Q: The target is a helix-turn-helix conjugative transposon-like domain-containing protein from Tumebacillus.

Target sequence: MKDESLRSLILRAKRGDSDALAEIVERFRPLIKKYTRQAAERDAHDLEQELVMRLIVLVRSYREELPYGFMELVEREWEKTRRRSK

Starting antibody Fv, numbered sequentially along its heavy (H:) and light (L:) chains: VH: EVQLVESGGGLVQPGRSLRLSCTASGFTFTDFKISWVRQAPGKGLEWVAEIKTKEQSYHTEYAESVKGRFTISRDDSKSIVYLQMNSLRTEDTALYYCTRPPWGVDDDDSDSELYKAVWGKGTTVTVSS VL: DIQMTQSPSSVSASVGDRVTITCRASQSVSVILNWYQQKPGKAPKLLIYAFFVLESGVPSRFSGSGSGTDFTLTISSLQPEDFASYFCQQLYKRPFTFGGGTKVEME

Modelled complex:
Amino acid sequence: MKDESLRSLILRAKRGDSDALAEIVERFRPLIKKYTRQAAERDAHDLEQELVMRLIVLVRSYREELPYGFMELVEREWEKTRRRSK
Amino acid sequence: EVQLVESGGGLVQPGRSLRLSCTASGFTFTDFKISWVRQAPGKGLEWVAEIKTKEQSYHTEYAESVKGRFTISRDDSKSIVYLQMNSLRTEDTALYYCTRPPWGVDDDDSDSELYKAVWGKGTTVTVSS
Amino acid sequence: DIQMTQSPSSVSASVGDRVTITCRASQSVSVILNWYQQKPGKAPKLLIYAFFVLESGVPSRFSGSGSGTDFTLTISSLQPEDFASYFCQQLYKRPFTFGGGTKVEME
């Protein structure tokens, strides 16, 4: 039921709007859980936390002129993070 | 240079009013929410109020301790944020800072000052009989 | 309101020491917790955004960690310019409360 676009949220978040940043994290929560599903349960919380942190860093640094869309950038960063956690 | 400059502080009696100003320069003021944070003498920091951008309908929020007494507003044409403080109490005595959050609209300017959080030097409000 | 309990209130340390500062939230903080440095007579300076993201120009000896309700700022090898007060702030729920501060003092 969210009507604000991901692009609009990213722009607000880049301008320091923590409400926009929180909404982005919540929209990505299902993907976060997907990426952590194979982790041991003790480590899943730590991995989820790191994926949230990486997402926040990507929001801060994202520029539309990059060769990837934001979703592609997030998935690439999370896959690298998941590999290091194994 | 990116700056926020507070003014309008002073010594006032309890129950009186005071209006603080925060003048912004060196950045695209209309892109950012602005907040007020205060610090009582020898004490920690307390978030007071915030005002969002025109795109967000100038939405405002207040700490419970000041709600109903303080009003934050902004004039985008002058790049100024105001804090109208009514019914002042001795516990409102503090150094009042205005702040801009870190992050900004990305451009080719690699000057790290544009991406840092900005705080003014503060303006002192003393509420005393 | 989310209460932020910061400890210790002060610590005496020497150059080269490892210093650890803790903030405990009265309820889980799931998105944003910041760390600030404040020197006497100066405005606060943001050190760490969103748990562990260092602001530009902040030395790598500063690090943030923690989750849920317990958060830590660590200075791995204290330098002369690090003697200051440090504050955490949660930006999860309004009001965006700060910890009470930790004064890091020489010797």

A: The structures here are computed, so read every binding effect as a prediction, not a measurement.

Q: If H:Pro101Asp + H:Trp103Met + H:Tyr115Leu were made, would binding to the target suffer?

A: Yes, predicted binding would suffer. In the starting design, H:Pro101 rests against target Gly16, while its CDR-H3 companions H:Trp103 and H:Tyr115 only graze the target. The variant has no reliable pose, so the contacts cannot show which mutation is responsible. The starting design remains our reference, the best so far.

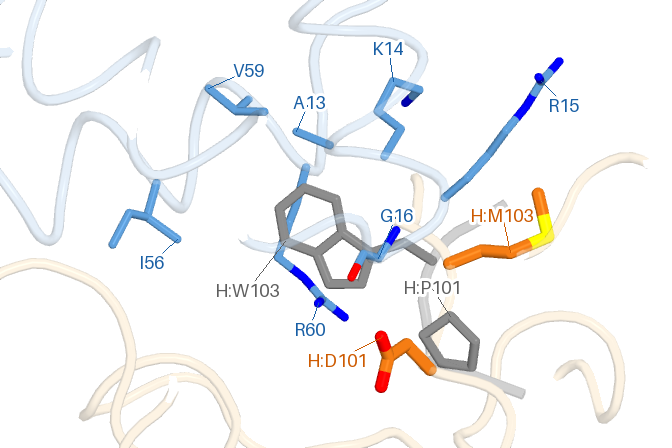
H:Trp103Met and H:Pro101Asp near target Lys14, Arg15, Gly16 and Arg60, with old side chains gray, new ones orange and target residues blue. Dashes in these pictures mark polar contacts in a single prediction; the discussion ignores those that don't recur across predictions.

Q: If we make H:Lys52Asn, do we lose affinity?

A: No, we are predicted to gain it. The CDR-H2 lysine forms salt bridges with target Asp17 and Asp19 but lies close to the positive Arg12. Asparagine hydrogen-bonds to target Asp17, which gains a salt bridge from H:Lys33 and loses a hydrogen bond from H:Gln56. A neutral residue here probably relieves repulsion. This variant becomes the reference.

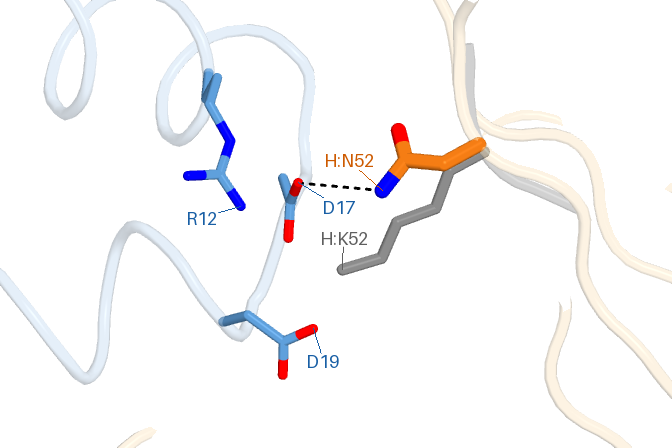
H:Lys52Asn beside target Arg12, Asp17 and Asp19.

Q: For the H:Gly104Glu variant, which way does binding move, if at all?

A: Downward: modelled binding deteriorates. This CDR-H3 glycine just brushes target Lys14 in the reference, and the variant cannot be placed confidently. The loop may need glycine's small size or backbone freedom, so glycine stays.

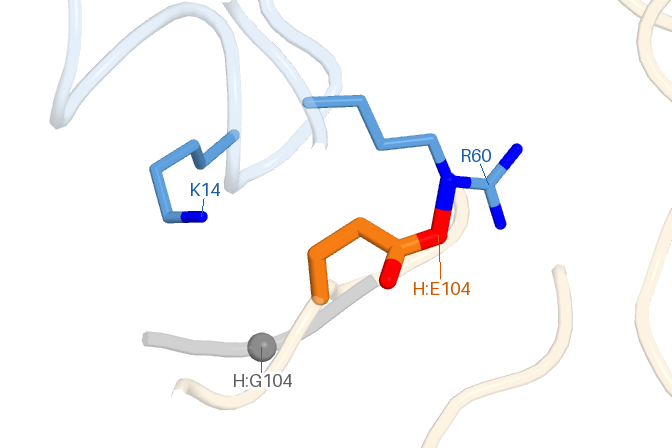
H:Gly104Glu with target Lys14 and Arg60.

Q: Would binding suffer with H:Pro102Glu + H:Trp103Tyr + H:Gly104Glu?

A: Yes, it is expected to suffer badly. In the reference, H:Trp103 lies against target Lys14, while its two neighbours make only glancing contact. No dependable pose emerges. H:Gly104Glu is already unfavorable alone, so the other two mutations cannot be judged from this. None is kept.

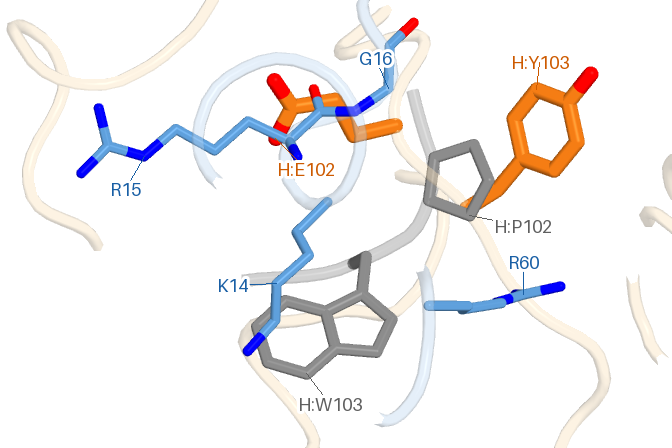
H:Pro102Glu and H:Trp103Tyr laid onto the reference pose, near target Lys14, Arg15 and Arg60.

Q: Do we lose affinity with H:Gln56Asn + H:Asp106Gly + H:Asp108Ala + H:Tyr115Glu?

A: Yes, computed affinity falls sharply. H:Gln56 hydrogen-bonds to target Arg12 and H:Asp106 pairs with target Lys14, while the other two have little or no contact. Shortening the glutamine and removing that charge could break both links, but the variant's placement is uncertain. The reference stands.

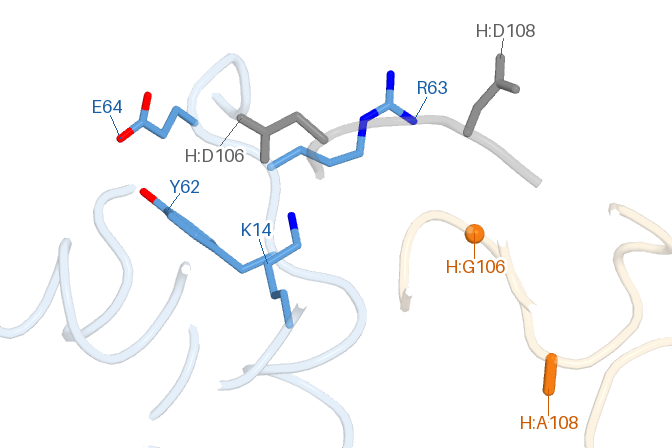
H:Asp106Gly and H:Asp108Ala overlaid on the reference pose, with target Lys14 and Arg63.

Q: What is the direction of any binding change for H:Pro101Tyr + H:Asp106Glu + L:Val53Ser?

A: Steeply downward, in the prediction. The mutations alter the proline against target Gly16, the aspartate paired with target Lys14, and a CDR-L2 valine that skims target Val57 and Arg60. Tyrosine may fit poorly in the compact proline's place, but without a trustworthy pose that is conjecture. We keep the reference.

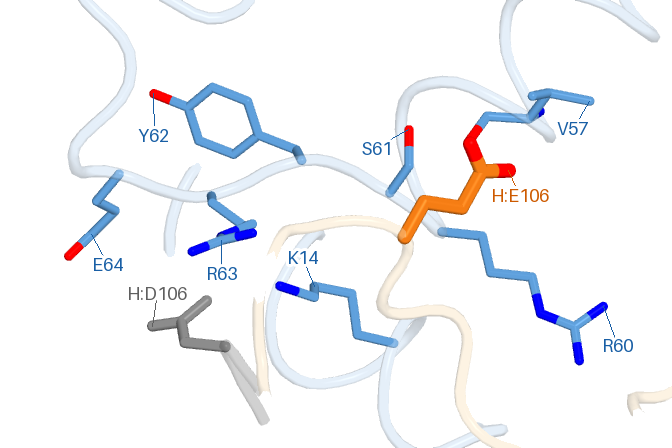
H:Asp106Glu superimposed on the reference pose, near target Lys14, Arg60 and Arg63.

Q: If H:Lys33Arg + H:Tyr115Asp + L:Val29Gly were made, would binding suffer?

A: Yes, modelled binding would suffer greatly. Of these, only H:Lys33 in CDR-H1 has a steady contact, its salt bridge to target Asp17, and arginine preserves the charge. With no clear pose for the variant, the contacts leave this loss unexplained. It is set aside.

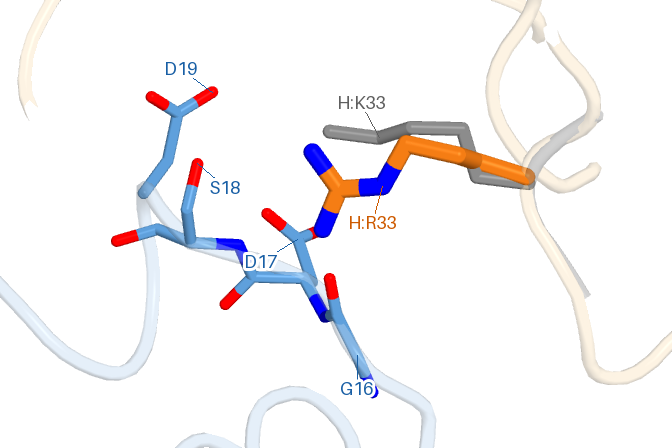
H:Lys33Arg laid onto the reference pose, beside target Asp17 and Asp19.

Q: If we make H:Asp31Tyr + H:Pro102Glu + H:Trp103Tyr + L:Phe96Asn, do we lose affinity?

A: No, predicted affinity rises greatly, making this the new reference. Where proline hardly made contact, H:Glu102 presses against target Arg60 and forms a salt bridge. H:Tyr103 packs against target Arg15, whereas tryptophan lay on Lys14. H:Tyr31 also contacts that Arg15, though without aspartate's salt bridge, and L:Asn96, like its predecessor, only grazes target Ser18.

Elsewhere, L:Tyr92 gains target Ala22 and Glu26, L:Val31 gains target Gln49, and L:Ile32 loses target Ser18. An acid and aromatic rings plausibly suit these arginines, although no single mutation can take the credit. The same two CDR-H3 mutations fared badly alongside H:Gly104Glu, which suggests that losing the glycine was the liability there.

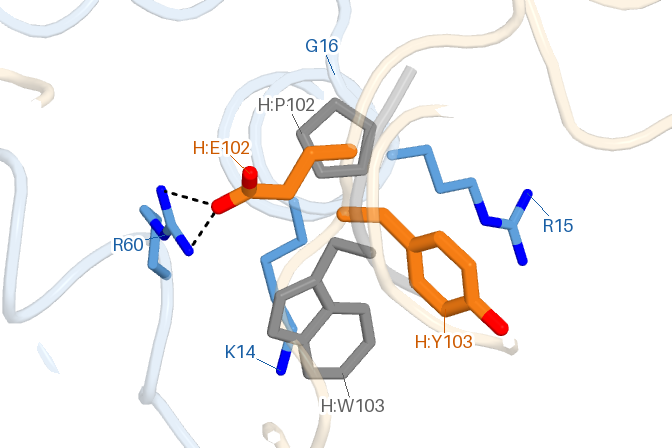
H:Pro102Glu and H:Trp103Tyr among target Lys14, Arg15, Gly16 and Arg60.

Q: For H:Tyr31Asn + H:Gly104Arg + L:Arg94Trp, which way does binding go?

A: Downward: computed binding deteriorates severely. In the reference, H:Tyr31 contacts target Arg15, H:Gly104 shares a backbone hydrogen bond with target Lys14, and L:Arg94 forms a salt bridge with target Asp19. Any of these could be disrupted, and there is no reliable pose to tell which. The reference is unchanged.

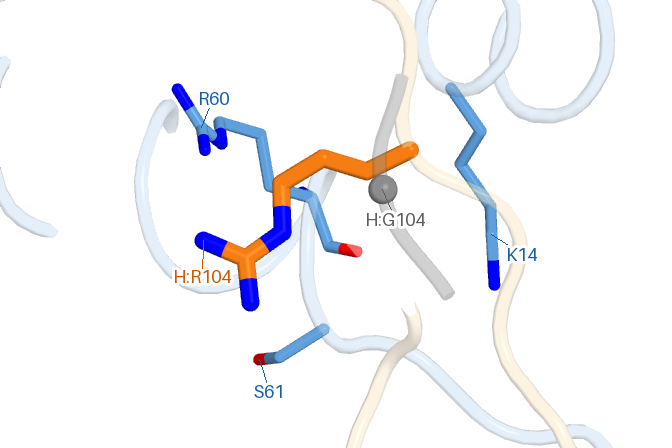
H:Gly104Arg overlaid on the reference pose, with target Lys14, Arg60 and Ser61.

Q: Would H:Asp107Trp + L:Ser30Tyr + L:Val31Met + L:Tyr92Phe make binding suffer?

A: Yes, a large loss is predicted. L:Ser30 hydrogen-bonds to target Arg29, L:Tyr92 to target Glu26, and L:Val31 nestles against target Gln49, Val52 and Met53; H:Asp107 is peripheral. Bulkier CDR-L1 residues may crowd the target's helices, and phenylalanine lacks tyrosine's hydroxyl, but the pose is too uncertain to confirm either idea. The variant is dropped.

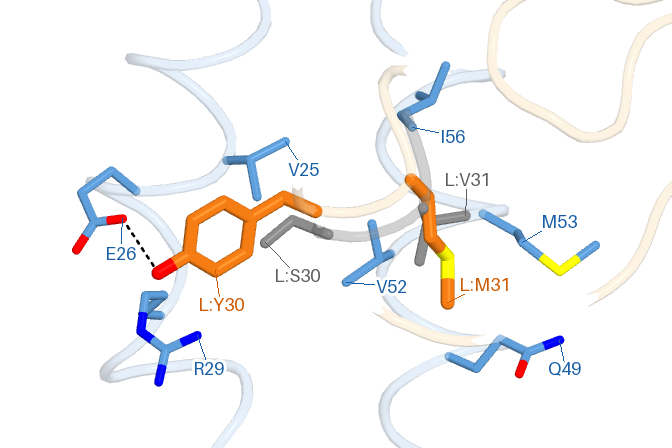
L:Ser30Tyr and L:Val31Met near target Arg29, Gln49, Val52 and Met53.

Q: Does L:Tyr49Asp cost us affinity?

A: Yes, modelled affinity falls steeply. This framework tyrosine lies against target Ile56 and Arg60. Aspartate forms a salt bridge with that arginine but gives up the packing. L:Phe51 replaces L:Ala50 against target Ile56, and L:Leu91 loses target Ser18. A charge pair apparently cannot replace the ring's broad surface, so tyrosine stays.

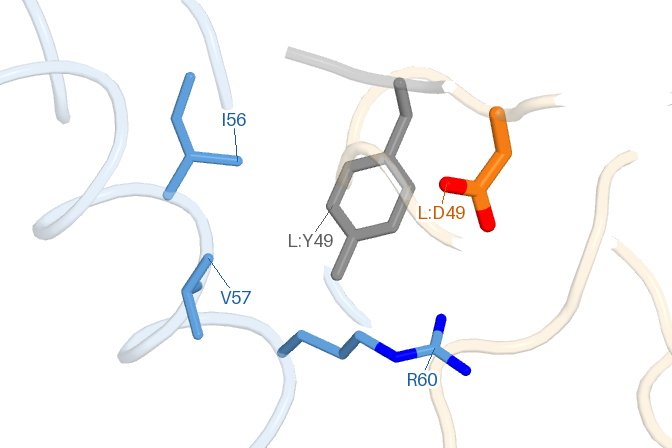
L:Tyr49Asp beside target Ile56, Val57 and Arg60.

Q: For L:Tyr92Lys, what is the direction of any change in binding?

A: Downward: expected binding is much weaker. The CDR-L3 tyrosine packs against target Ala22 and Glu26 and hydrogen-bonds to the latter. Lysine finds no lasting contact, despite its complementary charge. H:Asn52 and L:Ser30 also lose their hydrogen bonds, although H:Glu55 gains a salt bridge to target Arg15. The ring and hydroxyl seem to suit this spot better than a flexible cation. The reference holds.

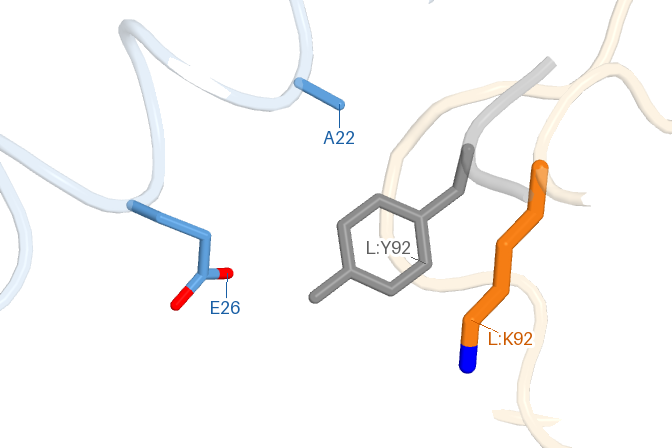
L:Tyr92Lys with target Ala22 and Glu26.

Q: If H:Glu102Tyr + H:Tyr103Gln + L:Tyr92Asn + L:Arg94Asn were made, would binding suffer?

A: Yes, predicted binding would suffer heavily. These mutations remove the charges paired with target Arg60 and Asp19, and the rings against target Arg15, Ala22 and Glu26. No convincing pose results, and the effects cannot be separated. Nothing carries forward.

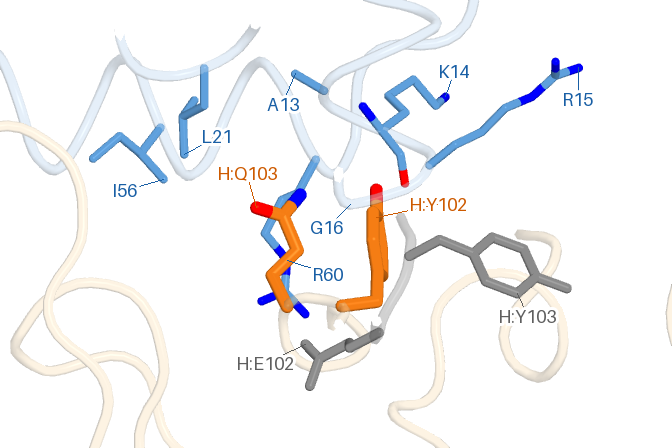
H:Glu102Tyr and H:Tyr103Gln superimposed on the reference pose, near target Arg15, Gly16 and Arg60.

Q: If we make L:Val31Lys, do we lose affinity?

A: Yes, computed affinity drops a long way. Valine fits against target Gln49, Val52 and Met53, a largely nonpolar helical patch. A long, charged side chain is probably hard to accommodate there, though the variant has no settled pose to show it. Valine is retained.

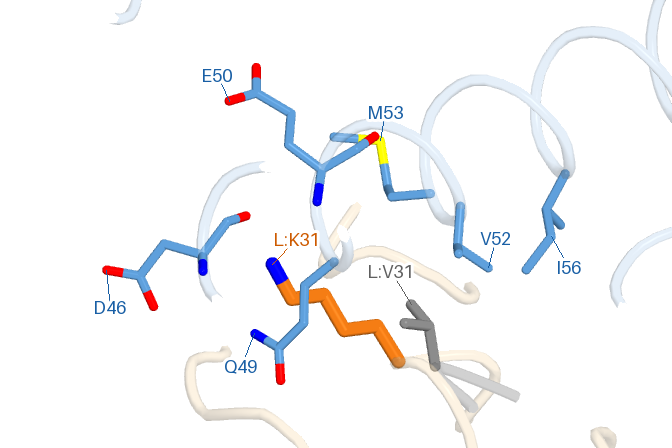
L:Val31Lys laid onto the reference pose, with target Gln49, Val52, Met53 and Ile56.

Q: For H:Asn52Ser + H:Val105Ala + L:Ile32Ser, which way does binding move?

A: Upward: predicted binding improves, and this becomes the reference. H:Ser52 gives up asparagine's hydrogen bond to target Asp17, H:Ala105 stays marginal, and L:Ser32 loses isoleucine's packing against target Leu21 and Ala22.

Elsewhere, H:Glu102 gains a backbone hydrogen bond with target Gly16, L:Phe52 reaches target Ile56, and H:Glu50 is no longer close to the like-charged target Asp19. L:Ser30 and L:Val31 lose target Arg29 and Gln49, respectively. Smaller side chains may let the interface settle differently, but their individual contributions are unknown.

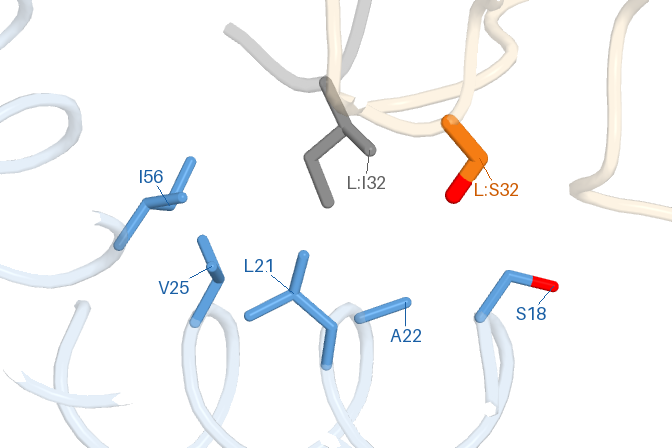
L:Ile32Ser near target Ser18, Leu21 and Ala22.

Q: Which design is best overall?

A: This latest reference, which is predicted to bind far better than the start, with moderate confidence in its interface. It carries H:Asp31Tyr + H:Lys52Ser + H:Pro102Glu + H:Trp103Tyr + H:Val105Ala + L:Ile32Ser + L:Phe96Asn.

Its sequence is: VH: EVQLVESGGGLVQPGRSLRLSCTASGFTFTYFKISWVRQAPGKGLEWVAEISTKEQSYHTEYAESVKGRFTISRDDSKSIVYLQMNSLRTEDTALYYCTRPEYGADDDDSDSELYKAVWGKGTTVTVSS VL: DIQMTQSPSSVSASVGDRVTITCRASQSVSVSLNWYQQKPGKAPKLLIYAFFVLESGVPSRFSGSGSGTDFTLTISSLQPEDFASYFCQQLYKRPNTFGGGTKVEME

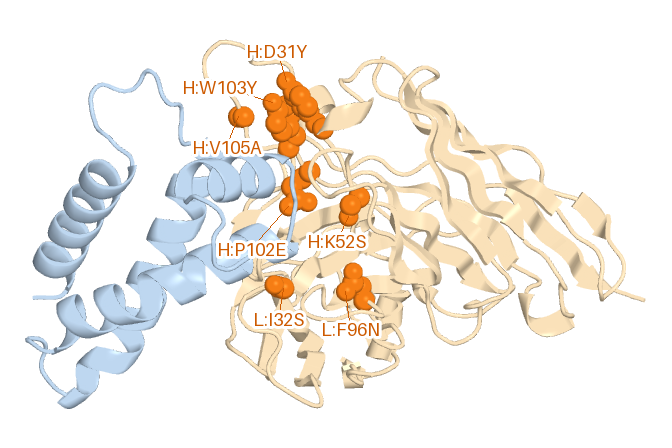
The whole final complex, with the target pale blue, the binder pale orange and side chains that differ from the start as orange spheres.

Q: What does this target want from a binder?

A: The predictions favor aromatic rings around target Arg15, supplied by H:Tyr31, H:Phe32 and H:Tyr103, with compact H:Pro101 and H:Gly104 against target Gly16 and Lys14. They also favor matched charges: H:Glu102 and H:Asp107 for target Arg60 and Arg63, and H:Lys33 and L:Arg94 for the target's Asp17 and Asp19 patch. Much of that rests on contacts and combined mutations.

Along the target helix bearing Met53, Ile56 and Arg60, they favor nonpolar and aromatic packing from L:Val31, L:Tyr49, L:Ala50, L:Phe51 and L:Phe52. Tyrosine is also preferred to lysine at L:92, although it is not among the final design's steady contacts.

The single mutations argue against lysine at H:52, near target Arg12, and against the charged replacements tried for H:Gly104, L:Val31 and L:Tyr49. In these models, even a new salt bridge can be a poor trade for lost packing.